The target is a ubiquitin-like domain-containing protein from Eubacteriales, and the sequence used here may be just one domain of it.

Target sequence: MKKIIITIVKKSRDESEEIRCDIEVPTEVRTDTLTKDIVQTLEGYCKKPMKADGGTGLYLCRREKALEPEKTFAENEVRNGDIILITEN

The binder is a nanobody of 120 residues, with this starting sequence: QVQLQESGGGLVQAGGSLRLSCAASGSNFEKLTLGWYRQAPGKQRELLASINSRGITSYADSVKDRFTISRDNAKNTVYLQINSLKPEDTAVYYCNSGYFGRLGVRVSYWGQGTQVTVSS

This is the structural model for those sequences.
């Protein structure tokens, strides 16, 4: 399974707190499925609930573009070293 | 905020011992895989020892007879006992924590390191 390292960032709703860490992720999994695993994994690591009220998306900072949920990270052109923001509606 | 803080480094004579500690905060410590690494000047960072959430340990061949990793989940702390120290053990020692998702996601975090210097 091909994997890359990205920086994942999530700010709290009031923006008073931020989770920022490097994570290793597979590139050949659909973004919608991978996002759920990323969130669940971060919750397990940090003991903090991270679930979104209306939905969770990923934003690729380098391309200034939300990732398309039906595409893989490879198809969304995510690269090693990219910064990905966890966004909520 | 997740933090890892190493301590216990210092200057020691060859043949001596040190116990390194890594205190974790902001994490679900009992579920983590913990590891100790070192990096000497001009060298790549190398894995020395790891301990998973079930307490299963692994060691690099170069240190397996001299180093012991352990964890104390009540104190959120992982330890590295380093015995029979040699000048070539001189390095910055780093604590690492990791957590694995179901689909190949891996979260990890590094401490800032503690210096170990072994004099001859």

The site on the target takes in a strand running from Ile19 to Pro26, nearby Lys3, and a helical stretch from Thr33 to Cys46. The nanobody's CDR3 lies across strand and helix, while CDR1 meets the helix's far end around target Tyr45. Residues are numbered sequentially along each chain, not by an antibody scheme. All structures and binding effects here are model predictions, and experiments might show otherwise. Each design is made from, and compared with, the best so far, called the incumbent.

Would Val107Leu in CDR3 hurt binding to the target? Yes, predicted binding suffers, and the starting design stays the incumbent. The binder's Val107 sits between strand and helix, against target Ile23, Thr41, Leu42 and Tyr45. The longer leucine keeps these partners and also reaches Cys21, so the contacts alone do not explain the decline.

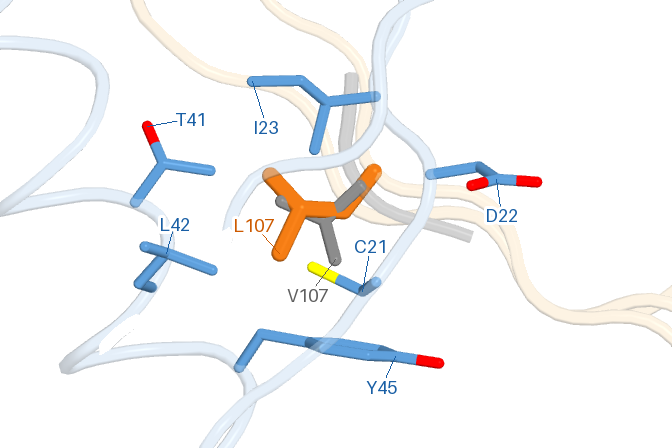
Val107Leu is shown near target Cys21, Ile23, Thr41, Leu42 and Tyr45, with the old side chain gray, the new one orange and the target's residues blue. Only one of the repeated predictions is pictured each time, with dashes for its possible hydrogen bonds; only those that persist from model to model count as bonds in the text.

Is Tyr99Thr, also in CDR3, worth adopting? No, computed binding declines, and it is dropped. The tyrosine lies along the target helix over Thr41, Gly44 and Tyr45, whereas threonine reaches only Tyr45. The binder's Asn28 also loses its hydrogen bond to the Gly44 backbone. A broad ring probably suits the flat surface left by that glycine.

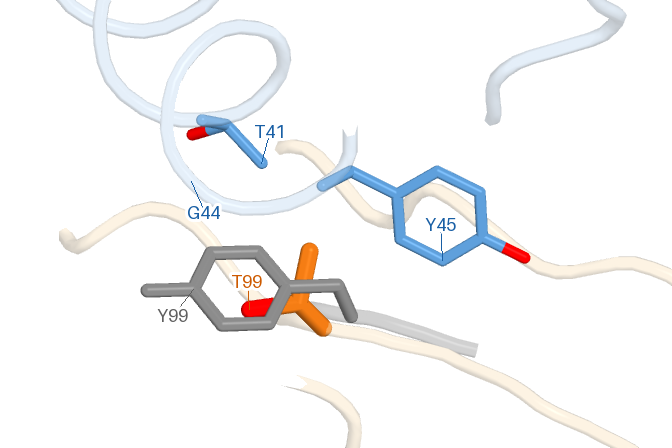
Tyr99Thr is shown with target Thr41, Gly44 and Tyr45.

How does Val105Ile in CDR3 change affinity? The prediction is that it rises, and this design becomes the incumbent. Isoleucine keeps valine's contacts with target Asp37, Ile38 and Thr41, and trades Val25 for Ile23 and Leu34. Nearby, the binder's Val107 picks up Cys21, while its Arg102 and Leu103 lose backbone hydrogen bonds to Asp37. Fuller packing of the hydrophobic groove apparently outweighs that loss.

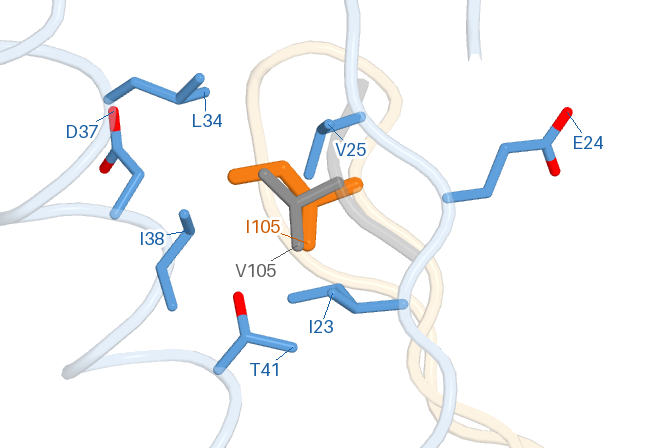
Val105Ile is shown among target Ile23, Val25, Leu34, Asp37, Ile38 and Thr41.

Does the Gly101Lys design bind more tightly than the incumbent? No, it is predicted to bind far less tightly and is set aside. This CDR3 glycine only grazes target Thr41, yet with lysine the nanobody cannot be placed reliably on the target. The loop may need glycine's backbone freedom, or may lack room for a side chain here.

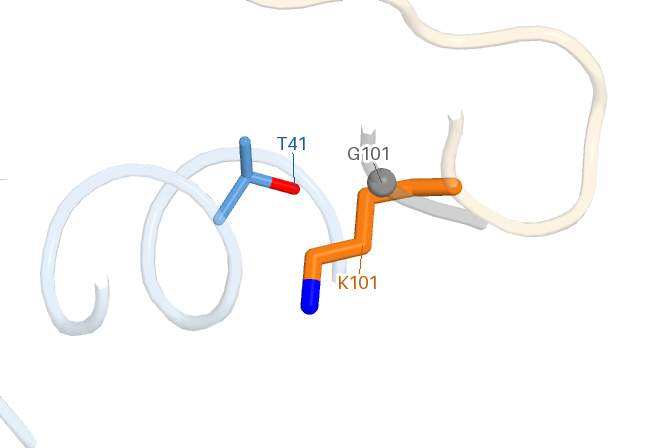
Gly101Lys is shown beside target Thr41.

What does Val107Leu do now that the binder carries Ile105? It leaves predicted binding about the same, so the incumbent stands. Leucine holds on to target Cys21, Thr41, Leu42 and Tyr45 but gives up Ile23, while the binder's Tyr109 gains contact with Arg20. A mutation that was costly earlier is now neutral, which suggests that neighbours in this groove influence each other's fit.

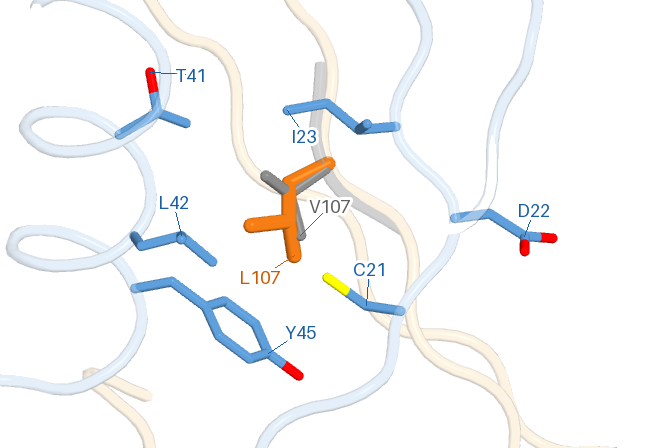
Val107Leu is shown with target Cys21, Ile23, Thr41, Leu42 and Tyr45.

Do Ser27Glu in CDR1 and Leu103Phe in CDR3 together strengthen or weaken the complex? They weaken it greatly in the model, and neither is kept. In the incumbent, Ser27 rests against target Tyr45 and Leu103 against Asp37. The pair yields no dependable bound structure, so the added charge and the bulkier ring cannot be judged separately.

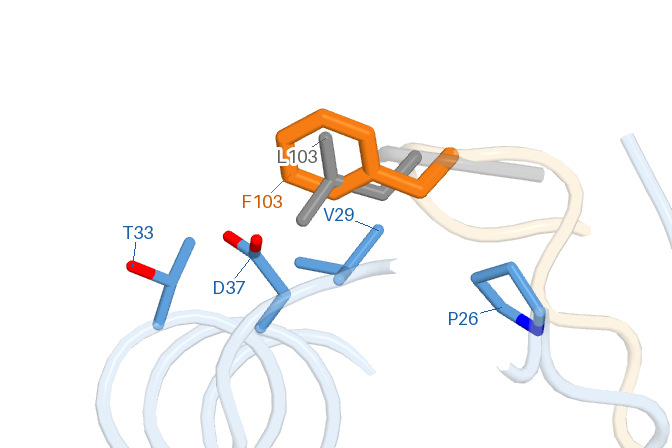
Leu103Phe is shown near target Pro26, Val29, Thr33 and Asp37.

Would Ser27Arg with Glu30Gly, both in CDR1, harm binding? Yes, it is expected to suffer, and the incumbent stays. Arginine leaves serine's place on target Tyr45 to lie against Lys47 and hydrogen-bond to its backbone, while glycine gives up glutamate's faint contact with Lys47. The binder's Asn28 and Ser97 lose their hydrogen bonds to Tyr45, and its Val107 leaves Thr41. The looser hold on the helix probably matters, though either mutation could cause it.

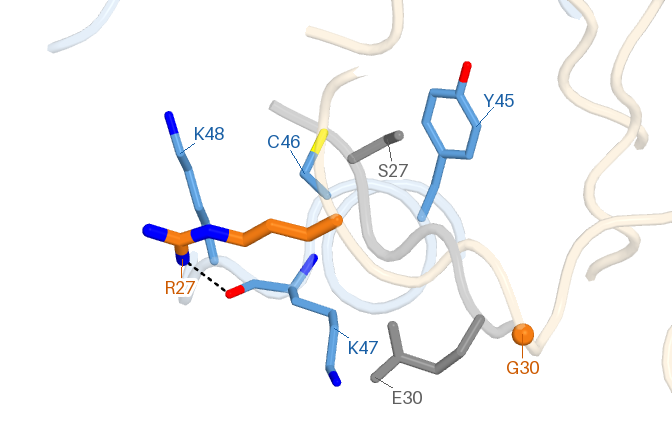
Ser27Arg and Glu30Gly are shown with target Tyr45, Cys46, Lys47 and Lys48.

If Arg106Asp were made in CDR3, would it be worth keeping? No, predicted binding falls sharply, and it is discarded. The binder's Arg106 pairs backbone to backbone with target Glu24, but with aspartate no convincing complex emerges. A likely reason is that a negative charge replaces a positive one beside an acidic strand.

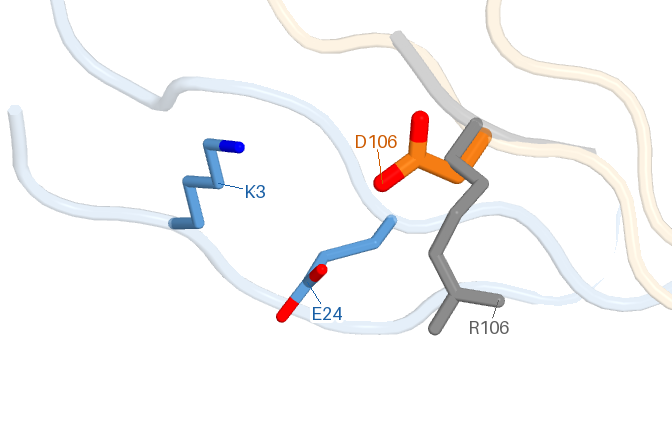
Arg106Asp is shown with target Lys3 and Glu24.

How does Gly104Ala in CDR3 affect affinity? It lowers computed affinity greatly, so glycine stays. The glycine's backbone forms a hydrogen bond with target Lys3. Alanine loses that bond and only brushes Lys3 and Glu24, and the binder's Val107 comes away from Thr41. Even a methyl group seems to disturb the loop's shape where it meets the strand.

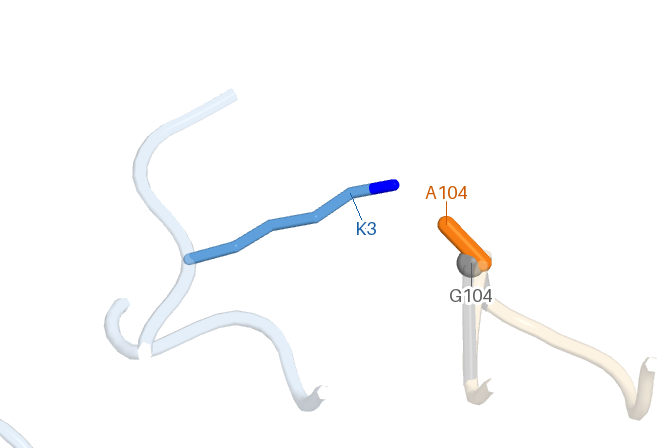
Gly104Ala is shown next to target Lys3.

Does a design with both Val107Leu and Ser108Thr in CDR3 bind more tightly than the incumbent? Yes, according to the prediction, and both are carried forward. Leucine again touches target Cys21, Thr41, Leu42 and Tyr45 without Ile23, threonine preserves serine's backbone pairing with Asp22, and the binder's Tyr109 gains Tyr45. Leucine alone was neutral on this incumbent, so threonine appears to tip the balance, at least alongside leucine. Its branched side chain favors an extended backbone, which may steady the pairing.

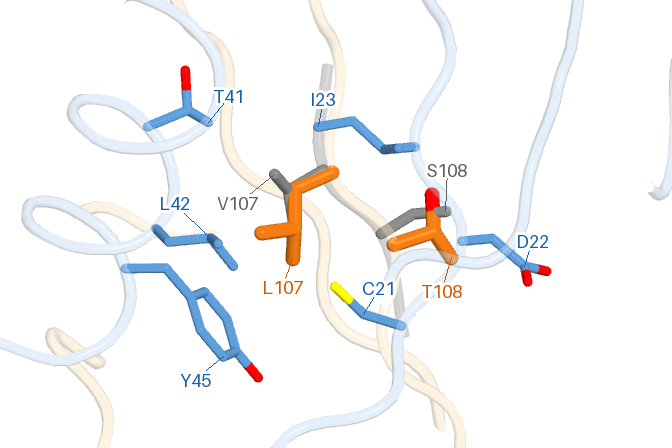
Val107Leu and Ser108Thr are shown with target Cys21, Asp22, Ile23, Thr41, Leu42 and Tyr45.

What do Gly26Met in CDR1 and Leu103Trp in CDR3 do to binding? They severely impair it in the model and are left behind. Gly26 has only a glancing contact with target Cys46, and Leu103 leans on Asp37. With both enlarged, the binding position becomes uncertain. Both designs with an aromatic residue at 103 fare badly, but each carries another mutation that could be responsible.

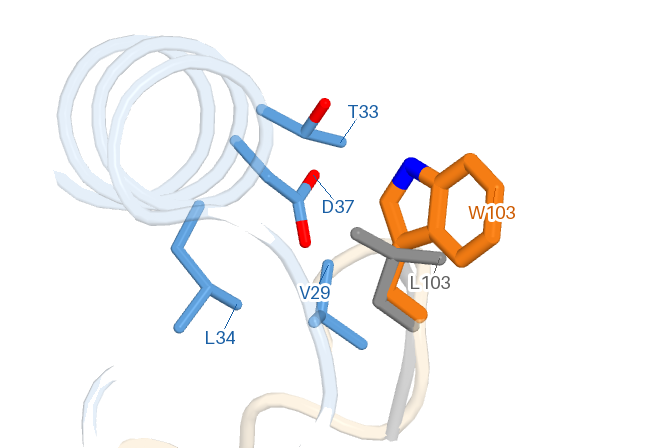
Leu103Trp is shown near target Val29, Thr33, Leu34 and Asp37.

Does Tyr109Glu in CDR3 strengthen or weaken the complex? It is predicted to weaken it, so tyrosine remains. The ring packs against target Arg20, Cys21 and Tyr45, all of which glutamate scarcely reaches. The binder's Gln1 gains a hydrogen bond to the Arg20 backbone, but its Ser27 loses Tyr45 and its Leu107 loses Cys21. Aromatic packing seems more useful here than a charge opposite to the arginine's.

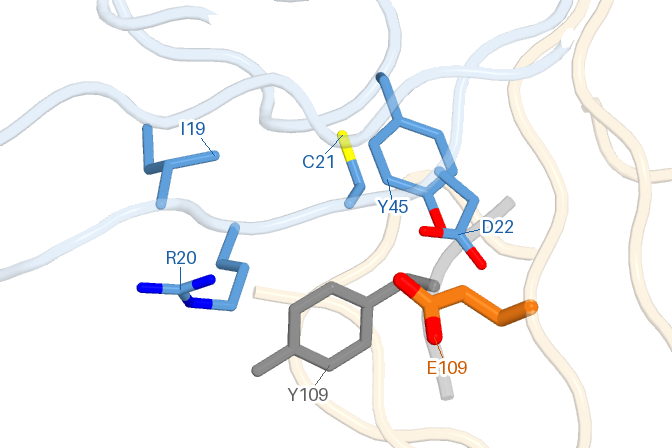
Tyr109Glu is shown with target Ile19, Arg20, Cys21, Asp22 and Tyr45.

Would Phe100Trp in CDR3 cost any binding? No, it is essentially neutral in the prediction, and the incumbent is unchanged. Neither ring makes lasting contact with the target, so the extra bulk presumably has nothing there to grip or collide with.

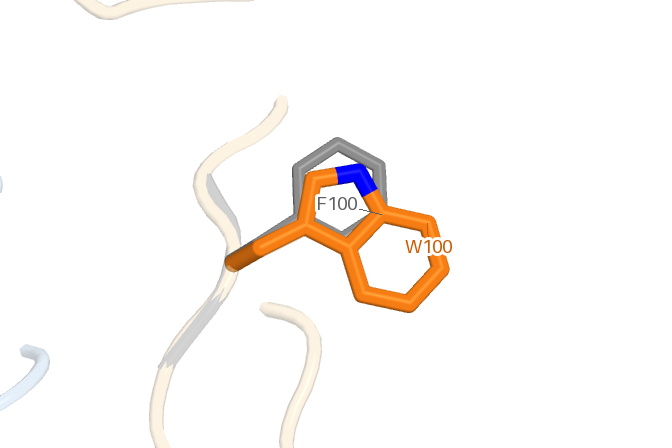
Phe100Trp is shown with no target residue close enough to be drawn.

Are Gly101Trp and Tyr109Ile, both in CDR3, worth adopting together? No, computed binding drops steeply, and both are rejected. The mutations replace the glycine skimming target Thr41 and the ring lying on Arg20, Cys21 and Tyr45, and no trustworthy arrangement results. Earlier designs suggest that both positions are sensitive, so the blame cannot be assigned.

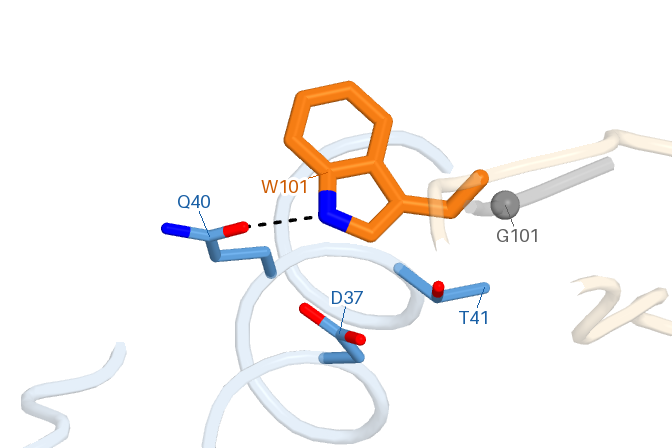
Gly101Trp is shown near target Asp37, Gln40 and Thr41.

How does Gly101Phe on its own change affinity? Predicted affinity is far lower, so Gly101 stays. In place of glycine's light touch on target Thr41, there is again no settled binding position. A charged chain and an aromatic ring each have this effect alone, which points to size or backbone shape more than to polarity.

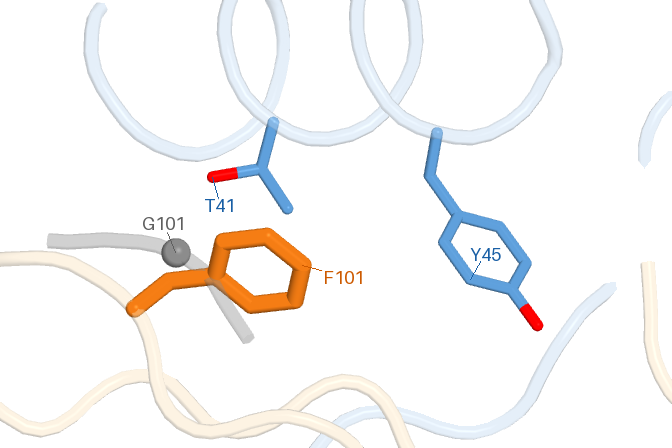
Gly101Phe is shown with target Thr41 and Tyr45.

Does the Ser27Ala design bind more tightly than the incumbent? No, less tightly in the model, and serine is retained. Alanine still touches target Tyr45 from CDR1, and the binder's Asn28 adds packing there, but its Tyr109 loses contact with that ring. The serine hydroxyl may help organize this cluster, although the contacts show no direct role for it.

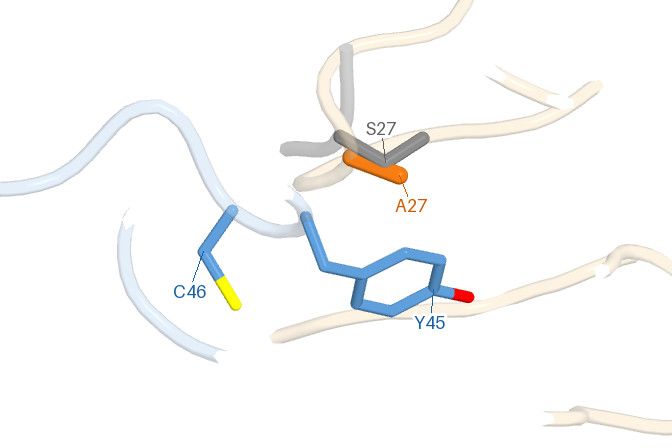
Ser27Ala is shown beside target Tyr45 and Cys46.

What does Leu32Thr in CDR1 do to binding? It enhances predicted binding and gives a new incumbent. Threonine packs against target Tyr45, as leucine does, and the binder's Asn28 now packs there too. The smaller side chain may let CDR1 settle around the ring. This is only a partial explanation, since the same Asn28 contact appears with Ser27Ala without a net benefit.

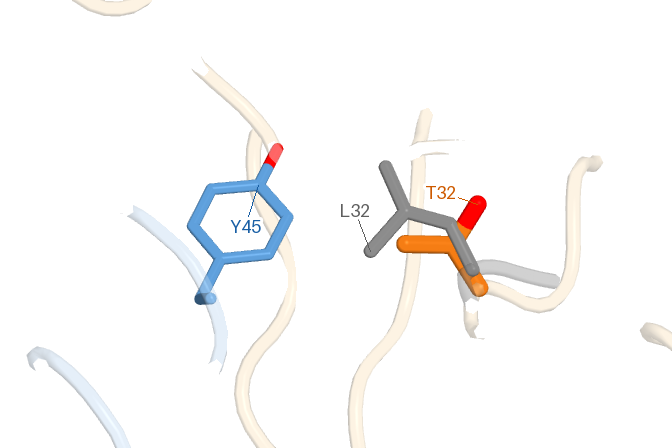
Leu32Thr is shown next to target Tyr45.

That design is the best overall, combining Leu32Thr, Val105Ile, Val107Leu and Ser108Thr. It is predicted to bind far better than the starting nanobody, and its interface is modelled with confidence.

Final sequence: QVQLQESGGGLVQAGGSLRLSCAASGSNFEKTTLGWYRQAPGKQRELLASINSRGITSYADSVKDRFTISRDNAKNTVYLQINSLKPEDTAVYYCNSGYFGRLGIRLTYWGQGTQVTVSS

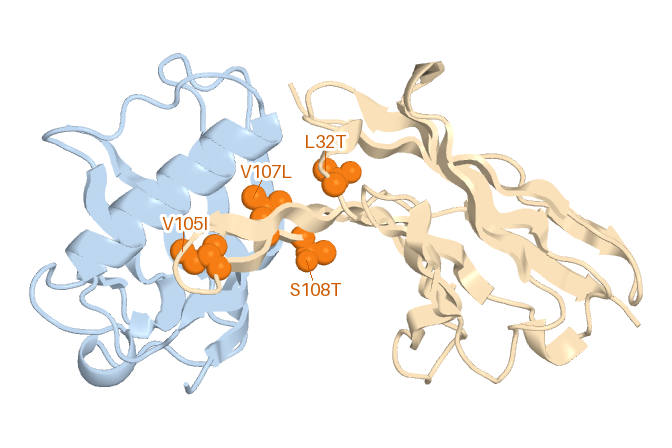
The whole final complex is shown with the target pale blue, the binder pale orange and the side chains that differ from the start as orange spheres.

What, then, does this target want from a binder? The predictions favor a CDR3 that pairs with the target's strand while filling the groove between strand and helix. Branched hydrophobic side chains suit the groove: binder Ile105 against target Leu34, Asp37, Ile38 and Thr41, and binder Leu107 against Cys21, Ile23, Thr41, Leu42 and Tyr45. That leucine is part of an improvement only when Ile105 and Thr108 accompany it. Along the strand, binder Arg106 and Thr108 pair with the backbones of target Glu24 and Asp22. In the final model the arginine also forms a salt bridge with Glu24, and framework Trp110 hydrogen-bonds to Asp22.

Target Tyr45 is the other focus. The predictions favor surrounding it with the binder's aromatic Tyr99 and Tyr109 and its small polar Ser27 and Thr32, while preserving the hydrogen bonds from binder Asn28 and Ser97. They argue against replacing the binder's glycines at 101 and 104, putting acidic residues at 106 or 109, shrinking Tyr99, or removing the hydroxyl of Ser27. Large rings at binder position 103 remain suspect but are untested alone, and a larger ring at 100 brings no predicted gain.